This site poses a problem of mixed chemistry: a binder has to accommodate arginines and lysines, small polar groups and hydrophobic patches, spread across helices, strands and loops. The target is an excisionase family DNA-binding protein from Agathobaculum, and the binder is an antibody Fv.

Target sequence: MKTQITITNSTTLNDLPDVLTVATLAAYLHTTRQNICKMLIAGEIRSVKVGRSYRVPKVFLQEFLKGSSQQPA

Starting design: VH: QVQLQESGAEVMKPGASVKISCKATGYSVKDYFMEWVKQRPGHGLEWIGEIFIGFGMEYYNEKFKGKATFTADTSSNTAYMQLSSLTSEDSAVYYCAREEDANYYWGQGTTLTVSS VL: DIELTQSPATLSVTPGDSVSLSCRASQSVLRVLHWYQQKSHESPRLLIKYASTLASGIPSRFSGSGSGTDFTLSINSVETEDFGMYFCQQGLDQDYTFGGGTKLEIK

Predicted structure:
Amino acid sequence: MKTQITITNSTTLNDLPDVLTVATLAAYLHTTRQNICKMLIAGEIRSVKVGRSYRVPKVFLQEFLKGSSQQPA
Amino acid sequence: QVQLQESGAEVMKPGASVKISCKATGYSVKDYFMEWVKQRPGHGLEWIGEIFIGFGMEYYNEKFKGKATFTADTSSNTAYMQLSSLTSEDSAVYYCAREEDANYYWGQGTTLTVSS
Amino acid sequence: DIELTQSPATLSVTPGDSVSLSCRASQSVLRVLHWYQQKSHESPRLLIKYASTLASGIPSRFSGSGSGTDFTLSINSVETEDFGMYFCQQGLDQDYTFGGGTKLEIK
């Protein structure tokens, strides 16, 4: 079964490098790398493609976390 | 049931190239990363890199750029790693593996011997 | 790259002894640290994932602890089938790295 995305509060962004890879995003968001790839292709998390791999500046992860709607109505 | 079957042992001369195959059953290679790992006595395990053919992604450890090349064939459900310009340093056991949530489904390993 | 330093290189023990194996990372890997067992002529087997989660089918005498840079694999009352190599692996950084291993051998 595919892992559903669940955003947890157990890890701070300060512990992450400034530019993230698919592996790091999957570990941080506690999901599979396959699911991260699907999200990147769908544009749900902004990314930069470098050669044949994706890179995600930490500010783009921050955008995603804001848009995943812990936001007040 | 997920299984990975690697090609058999190889004995090669320096300067040659070799292509190791990894046939998957129980899943489609296009849907998951395929990892490649080198193991030598005294050097432990070394991650070579990975391919995710379904998204056109490849990642090589810097140490193996120019040495290893990954491909996959979805019609035969088989991943491949080519090693070029072989030297005695390339003598090792090479594993393919599918990773899911830290759980690896390993191939049986392919022993490569490079000797003159 | 994140270096993983395992210690000791070799542990010689008698079945029934309890042991702890160390893995130290050169920088924080959060809790993304996995432990594998490899016996002679076999592929590695997952023991512990994410520092402390026991993998399916692994006996409860194995446990893991730690976060950040310092991690421990513990085996309570070593059994004869436990002898072999133990590797840690970090999965936080894309350039996955393995520790050099600890050999657990019979005294």
């Amino acid at each position: 079964m595919k892992t559903q995305i669940t955003i947890t509060n157990s890890t701070t962004l300060n512990d992450l490098p400034d530019v993230l890879t698919v592996a790091t995003l999957a570990a941080y968001l506690h999901t599979t790398r396959q699911n991260i790839c699907k999200m990147l292709i769908a544009g749900e998390i902004r990314s930069v493609k470098v050669g044949r791999s994706y890179r995600v500046p930490k500010v783009f992860l921050q955008e995603f976390l804001k848009g995943s709607s812990q936001q007040p109505a | 049931q997920v299984q990975l079957q690697e090609s058999g042992a190889e004995v090669m001369k320096p300067g040659a190239s070799v292509k190791i195959s990894c046939k998957a059953t129980g899943y489609s290679v296009k849907d998951y990363f395929m990892e490649w790992v080198k193991q030598r006595p005294g050097h432990g395990l070394e991650w070579i890199g990975e391919i995710f053919i379904g998204f056109g992604m490849e990642y090589y450890n810097e140490k193996f750029k120019g040495k290893a090349t990954f491909t996959a064939d979805t019609s035969s459900n088989t991943a491949y790693m080519q090693l070029s310009s072989l030297t005695s340093e390339d003598s090792a056991v090479y594993y393919c593996a599918r990773e899911e949530d830290a759980n690896y489904y390993w191939g049986q390993g392919t022993t490569l011997t490079v000797s003159s | 790259d994140i270096e993983l330093t395992q210690s000791p290189a070799t542990l010689s023990v008698t079945p029934g002894d309890s042991v702890s194996l160390s893995c130290r990372a050169s920088q924080s890997v959060l809790r993304v640290l996995h432990w594998y067992q490899q016996k002679s002529h076999e592929s590695p087997r997952l023991l512990i994932k994410y520092a402390s989660t026991l993998a399916s089918g692994i006996p409860s005498r194995f446990s893991g602890s730690g976060s950040g840079t310092d991690f421990t694999l513990s085996i309570n009352s070593v059994e004869t089938e436990d002898f072999g190599m133990y590797f840690c692996q970090q999965g936080l950084d894309q350039d996955y790295t393995f520790g050099g291993g600890t050999k657990l051998e019979i005294k």

All structures and binding effects here are computed predictions, not measurements. Heavy- and light-chain residues carry the prefixes H: and L:, target residues carry none, and numbering is sequential along each chain. Each variant is made from and compared with the template, the best design so far.

## Variant 1

H:Gly56, in CDR-H2, barely reaches Lys49 and Arg52. What does H:G56S do?

Prediction: Affinity is essentially unchanged, and the template stays. Serine also only brushes these residues, so a small neutral side chain seems to add little.

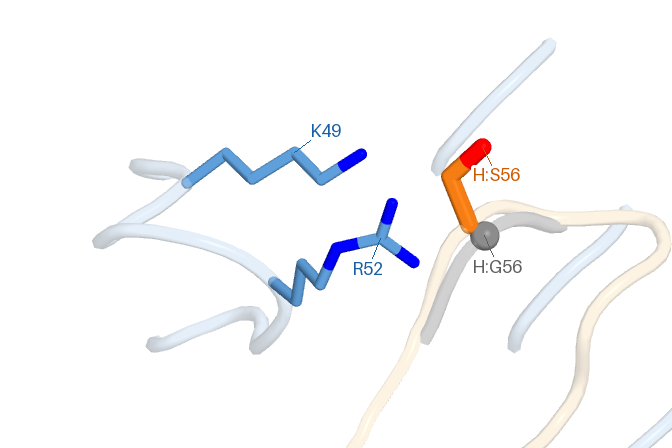
H:G56S beside Lys49 and Arg52, with the old side chain gray, the new one orange and target residues blue. Each close-up shows one of several predicted models, with close polar atoms joined by dashes; the text follows the consensus of the predictions, so the two can differ.

## Variant 2

In CDR-L3, L:Leu92 makes a backbone hydrogen bond to Thr24. How does L:L92Y fare?

Prediction: Affinity increases greatly, and this becomes the template. Tyrosine keeps that bond, adds a backbone-to-backbone one and packs on Thr24. Elsewhere, H:Phe33 and H:Glu99 engage Gln34, while L:Gln94 loses its hydrogen bond to Thr21. The broad ring probably seats the loop better against the target helix.

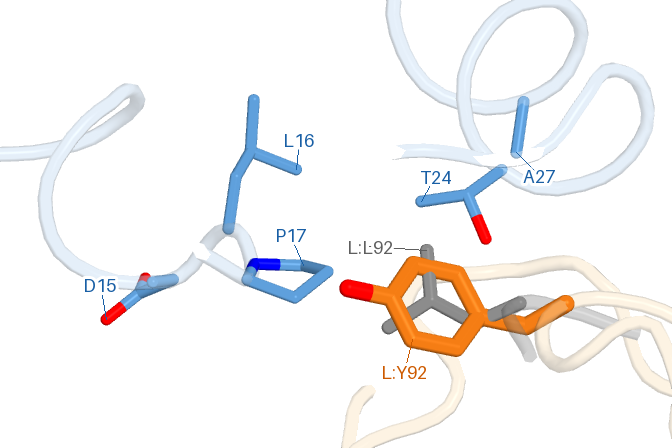
L:L92Y near Thr24, Ala27 and Asp15.

## Variant 3

L:Leu30 grazes Ala27, L:Gly91 grazes Ala23, and L:Tyr92 bonds to and packs on Thr24. What follows from combining L:L30I, L:G91K and L:Y92L?

Prediction: Affinity decreases sharply. The pose shifts, the backbone-to-backbone bond with Thr24 goes, and L:Lys91 sits near Arg33. Charge repulsion may compound the loss of the favorable tyrosine, though the effects are not separated.

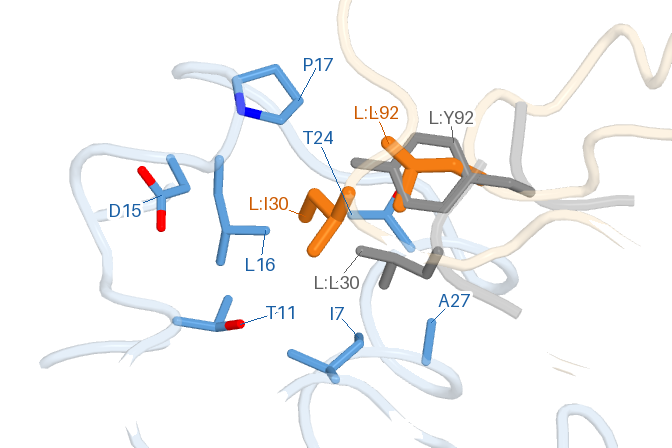
L:Y92L and L:L30I near Asp15, Leu16, Thr24 and Ala27.

## Variant 4

H:Tyr59, in CDR-H2, lightly touches the strand residues Ser53 and Arg55. What is the effect of H:Y59W?

Prediction: Affinity holds about level, so the template stays. The larger ring packs on Thr21, Ser53 and Arg55, but more contact does not translate into a gain here.

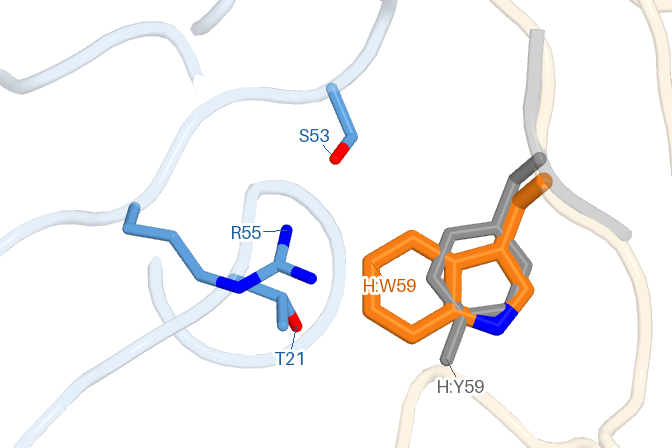
H:Y59W with Thr21, Ser53 and Arg55.

## Variant 5

H:Phe33 packs on Arg33, Gln34 and Cys37. L:Ser52 has no steady contact, and L:Tyr96 packs on Ala23 and Arg33, hydrogen-bonding to the latter. What happens with H:F33E, L:S52M and L:Y96W?

Prediction: Affinity decreases greatly, and no reliable binding pose emerges. Altering both rings around Arg33 may disrupt its surroundings, but no single mutation can be blamed.

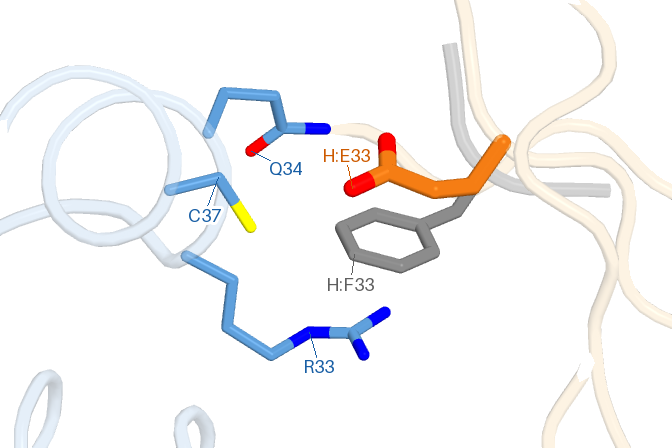
H:F33E overlaid on the template's pose, with Arg33, Gln34 and Cys37.

## Variant 6

H:Glu50, in CDR-H2, forms a salt bridge with Arg33. How does H:E50Q compare?

Prediction: A large decrease in affinity follows. Glutamine still hydrogen-bonds to Arg33, and H:Phe33 loses its packing on Gln34. Since glutamine is nearly the same size as glutamate, the missing negative charge is the likely cause.

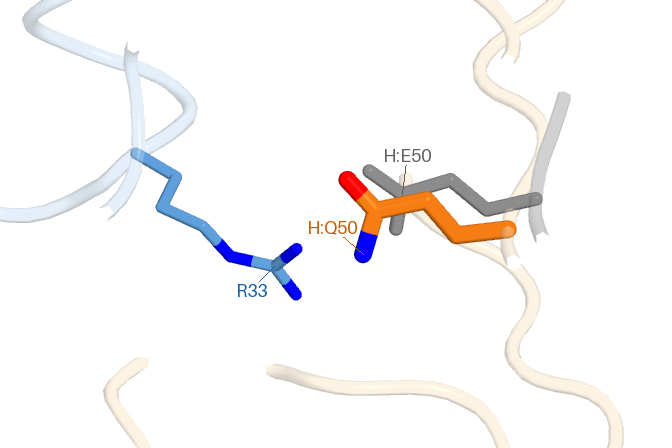
H:E50Q beside Arg33.

## Variant 7

In CDR-H3, H:Glu99 pairs with Arg33 and hydrogen-bonds to Gln34, while H:Asp101 rests on Thr32. L:Arg31 has no steady partner. What do H:E99D, H:D101S and L:R31I do together?

Prediction: Affinity decreases. Aspartate keeps the salt bridge but not the bonds to Gln34, and serine only skims Thr32 and Gln34. L:Ile31 finds no partner either. Shorter CDR-H3 side chains may lack the necessary reach, though neither is tested alone.

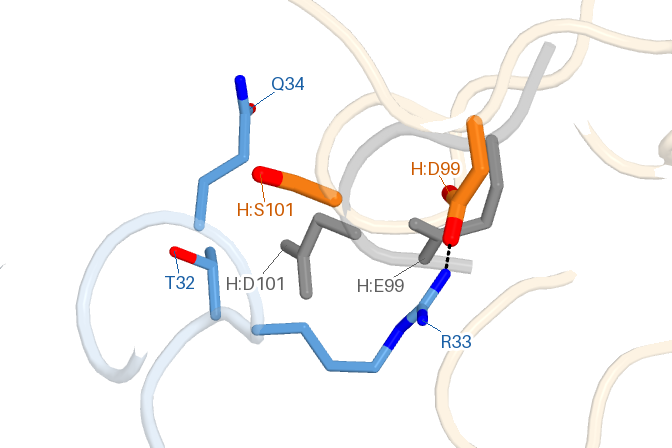
H:E99D and H:D101S facing Thr32, Arg33 and Gln34.

## Variant 8

H:Tyr59 lies at the edge of contact with Ser53 and Arg55. Where does H:Y59T lead?

Prediction: Affinity decreases. Threonine only grazes Ser53, and L:Tyr92 loses its backbone-to-backbone bond with Thr24. With tryptophan tolerated here, a large ring may help support the interface even when its own contacts are light.

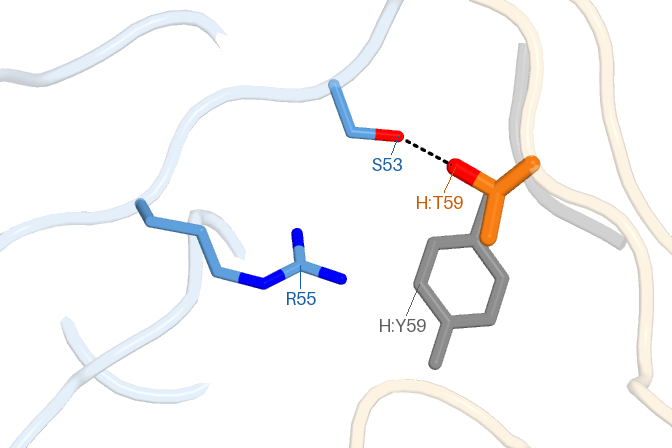
H:Y59T near Ser53 and Arg55.

## Variant 9

L:Tyr96, in CDR-L3, packs on Ala23 and Arg33 and hydrogen-bonds to that arginine. What comes of L:Y96D?

Prediction: There is a steep decrease in affinity, and the complex cannot be modelled with confidence. Aspartate could in principle pair with arginine, but it probably leaves a gap and crowds another negative charge among the glutamates already around Arg33.

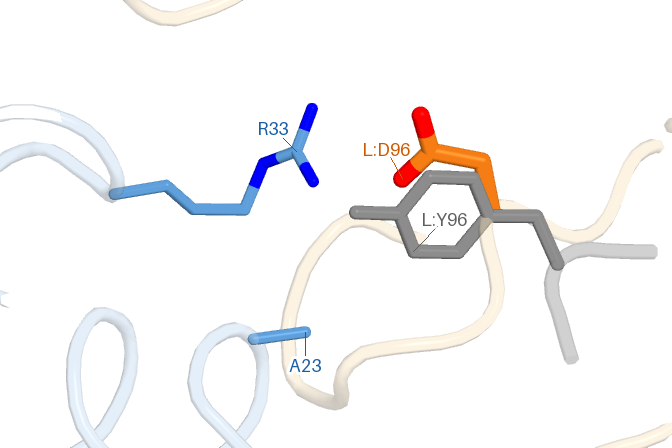
L:Y96D overlaid on the template's pose, with Ala23 and Arg33.

## Variant 10

L:Tyr92 meets Thr24 through packing and backbone hydrogen bonds. What does L:Y92M change?

Prediction: Affinity decreases greatly. Methionine still packs on Thr24 but loses the backbone-to-backbone bond. H:Phe33 and H:Glu99 also give up contacts with Gln34, although H:Tyr32 gains one. Methionine and leucine both trail tyrosine, suggesting that hydrophobicity alone is not enough here.

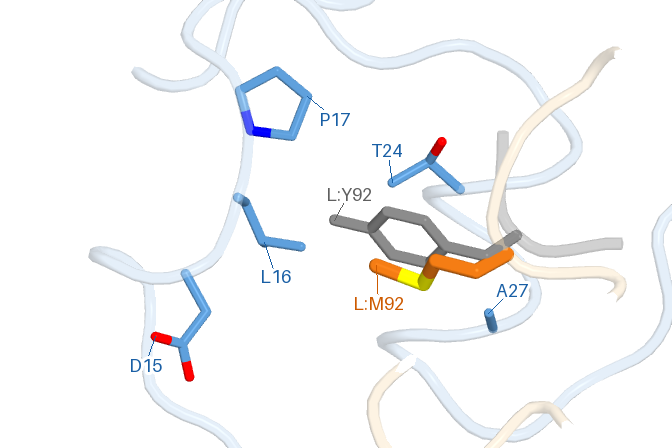
L:Y92M near Thr24, Ala27 and Asp15.

## Variant 11

H:Phe33, in CDR-H1, lies against Arg33, Gln34 and Cys37. How does H:F33L perform?

Prediction: Affinity decreases. Leucine retains Arg33 and Gln34 but misses Cys37, which now meets H:Phe52 instead of H:Phe55. H:Lys65 also comes near the like-charged Arg55. The flat ring probably covers this helix face better than a branched chain.

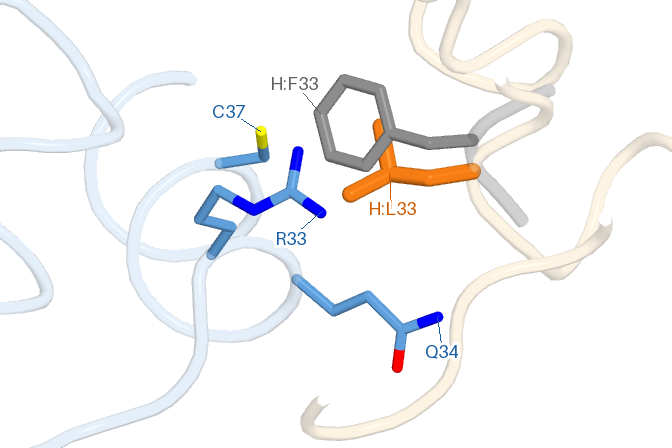
H:F33L against Arg33, Gln34 and Cys37.

## Variant 12

H:Phe33 covers Arg33, Gln34 and Cys37, H:Tyr59 brushes Ser53 and Arg55, and L:Arg31 has no stable contact. What results from H:F33L, H:Y59R and L:R31K?

Prediction: Affinity decreases markedly, with no dependable pose. H:F33L is already unfavorable alone, and an arginine near Arg55 could add repulsion, though that is not isolated.

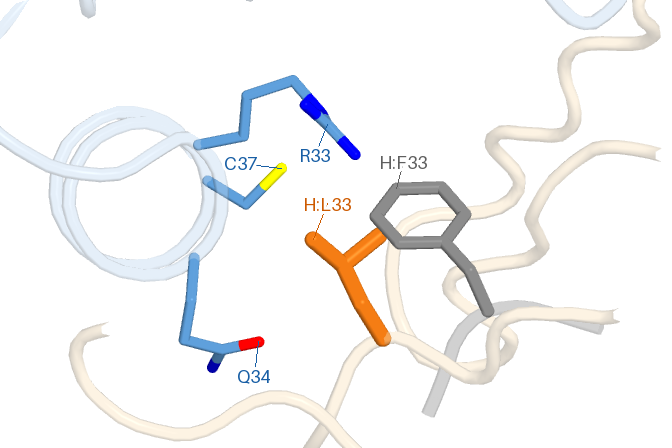
H:F33L with Arg33, Gln34 and Cys37.

## Variant 13

H:Glu35 forms a salt bridge with Arg33, H:Phe52 packs on Gln34, and H:Tyr59 skims Ser53 and Arg55. What about H:E35F, H:F52V and H:Y59F?

Prediction: The combination decreases affinity. H:Phe59 packs on Val22, but H:Phe35 and H:Val52 make no steady contact, and H:Phe33 and H:Glu99 let go of Gln34. The lost salt bridge and the looser hold on Gln34 may both contribute.

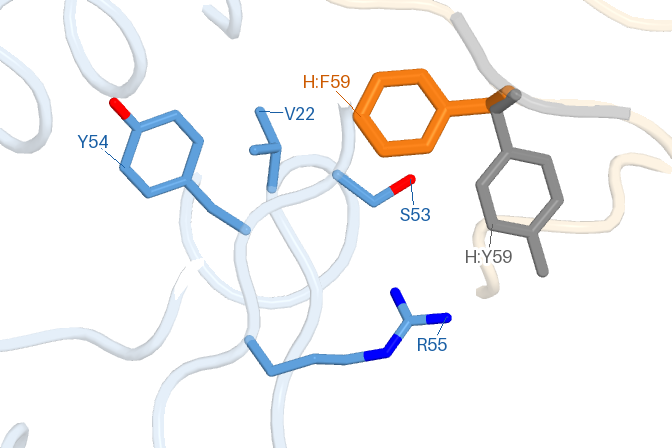
H:Y59F near Val22, Ser53, Tyr54 and Arg55.

## Variant 14

L:Tyr96 sits against Ala23 and Arg33, with a hydrogen bond to Arg33. What is the effect of L:Y96F?

Prediction: Affinity increases, making this the template. Phenylalanine keeps the packing without the hydrogen bond. Given the result with aspartate, the ring seems to be what matters, and the hydroxyl may cost more to shield from water than its bond repays.

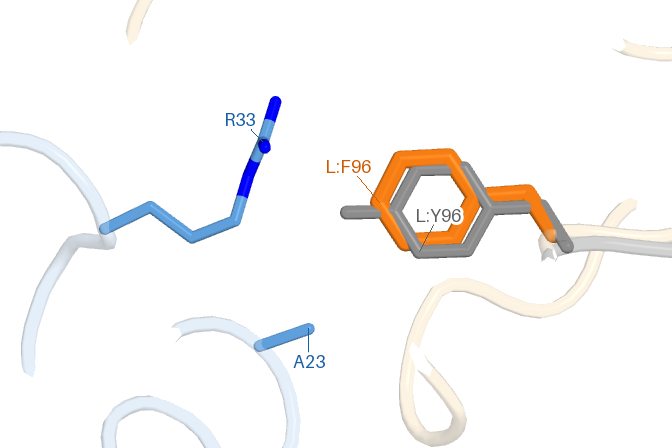
L:Y96F with Ala23 and Arg33.

## Variant 15

H:Phe52, in CDR-H2, packs on Gln34. What happens with H:F52H?

Prediction: Affinity stays about the same, and the template is kept. Histidine makes no steady contact, but H:Phe55 now packs on Gln34, which may compensate.

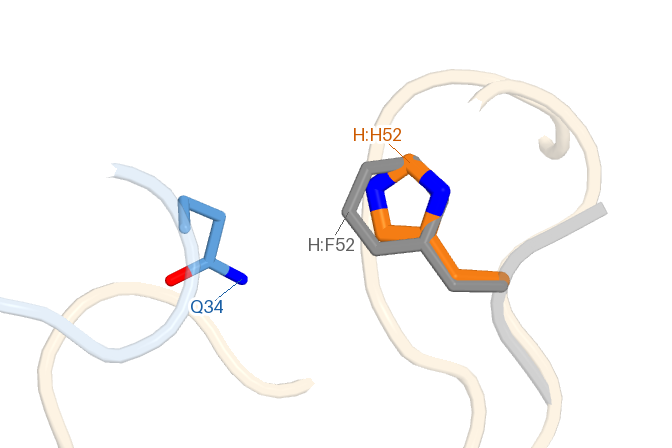
H:F52H near Gln34.

## Variant 16

H:Gly56 barely meets Lys49 and Arg52, H:Tyr59 now packs on Ser53, and H:Glu100 grazes Gln34. How do H:G56D, H:Y59W and H:E100K fare together?

Prediction: Affinity increases, and all three mutations enter the template. H:Asp56 forms salt bridges with Lys49 and Arg52, H:Trp59 packs on Thr21, Ser53 and Arg55, and H:Glu58 gains a backbone hydrogen bond to Ser53. H:Lys100 has no steady contact. The new charge pairing is a plausible contributor, since serine at H:56 and tryptophan at H:59 each change little on earlier templates, but the credit belongs to the set.

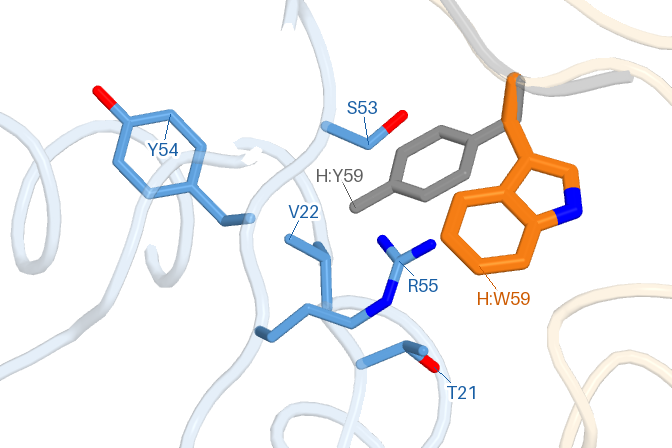
H:Y59W with Thr21, Ser53 and Arg55.

## Variant 17

H:Trp59 packs on Thr21, Ser53 and Arg55, and L:Arg31 brushes His30. L:Gln94 packs on Thr21 and Ala23 and hydrogen-bonds to the Ala23 backbone. What do H:W59Y, L:R31F and L:Q94S bring?

Prediction: Affinity decreases. L:Phe31 gains packing on Ala27 and His30, but L:Ser94 keeps only Thr21, and H:Tyr59 barely reaches the strand. The losses, including the bond to Ala23, apparently outweigh the new packing.

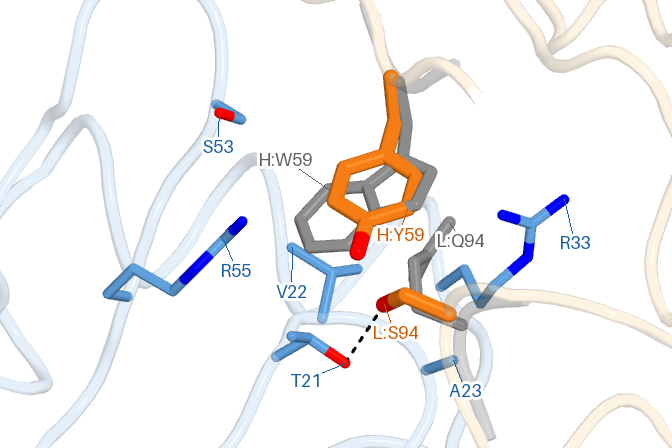
L:Q94S and H:W59Y near Thr21, Ala23, Ser53 and Arg55.

## Variant 18

H:Asp56 pairs with Lys49 and Arg52, and H:Glu99 with Arg33. L:Tyr92 bonds to Thr24 and packs on it and Ala27. What follows from H:D56Q, H:E99W and L:Y92P?

Prediction: Affinity decreases greatly, and the pose is no longer well defined. Acidic partners and the tyrosine ring vanish at once, and proline constrains the backbone, so any of the mutations could be responsible.

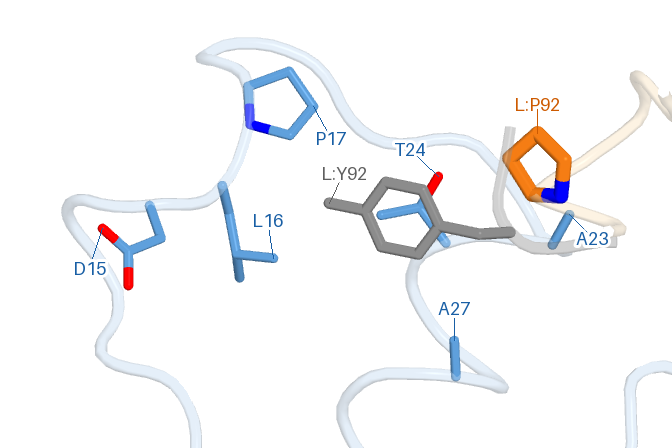
L:Y92P overlaid on the template's pose, near Ala23, Thr24 and Ala27.

## What this target favors

The best design is variant 16, carrying L:L92Y, L:Y96F, H:G56D, H:Y59W and H:E100K. Its predicted affinity is far above that of the start, and its interface is modelled with confidence.

Final design: VH: QVQLQESGAEVMKPGASVKISCKATGYSVKDYFMEWVKQRPGHGLEWIGEIFIGFDMEWYNEKFKGKATFTADTSSNTAYMQLSSLTSEDSAVYYCAREKDANYYWGQGTTLTVSS VL: DIELTQSPATLSVTPGDSVSLSCRASQSVLRVLHWYQQKSHESPRLLIKYASTLASGIPSRFSGSGSGTDFTLSINSVETEDFGMYFCQQGYDQDFTFGGGTKLEIK

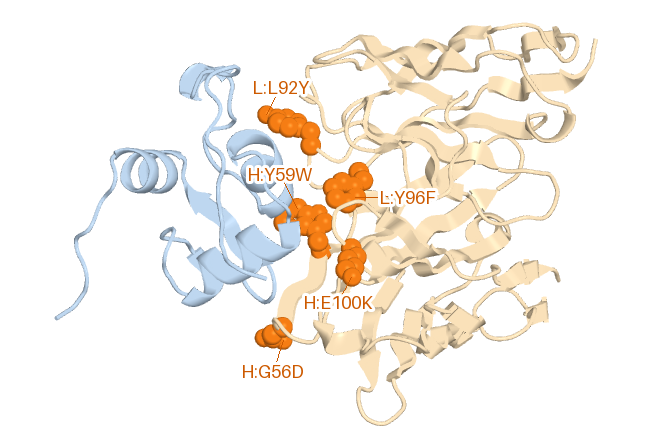
The final complex, with the target pale blue, the binder pale orange and side chains that differ from the start as orange spheres.

The predictions favor surrounding Arg33 with both acids and rings: glutamates at H:35, H:50 and H:99, and phenylalanines at H:33 and L:96. The evidence for charge is clearest at H:50. Against Thr24 and Ala27 they favor tyrosine at L:92, with L:Gln94 nearby bonding to the Ala23 backbone.

Along the target's strands, the favored design sets H:Asp56 against Lys49 and Arg52, H:Glu58 against Arg52, and a large aromatic at H:59. H:Phe55 and H:Met57 cover the patch around Cys37, although neither is varied. H:52 tolerates histidine.

The predictions argue against neutralizing H:Glu50, replacing the rings at H:33 or L:92 with aliphatic chains, shrinking H:59 to threonine, or putting an acid at L:96. More tentatively, since the evidence comes from combined mutations, they disfavor positive charges beside Arg33 or Arg55 and shorter side chains at H:99, H:101 and L:94.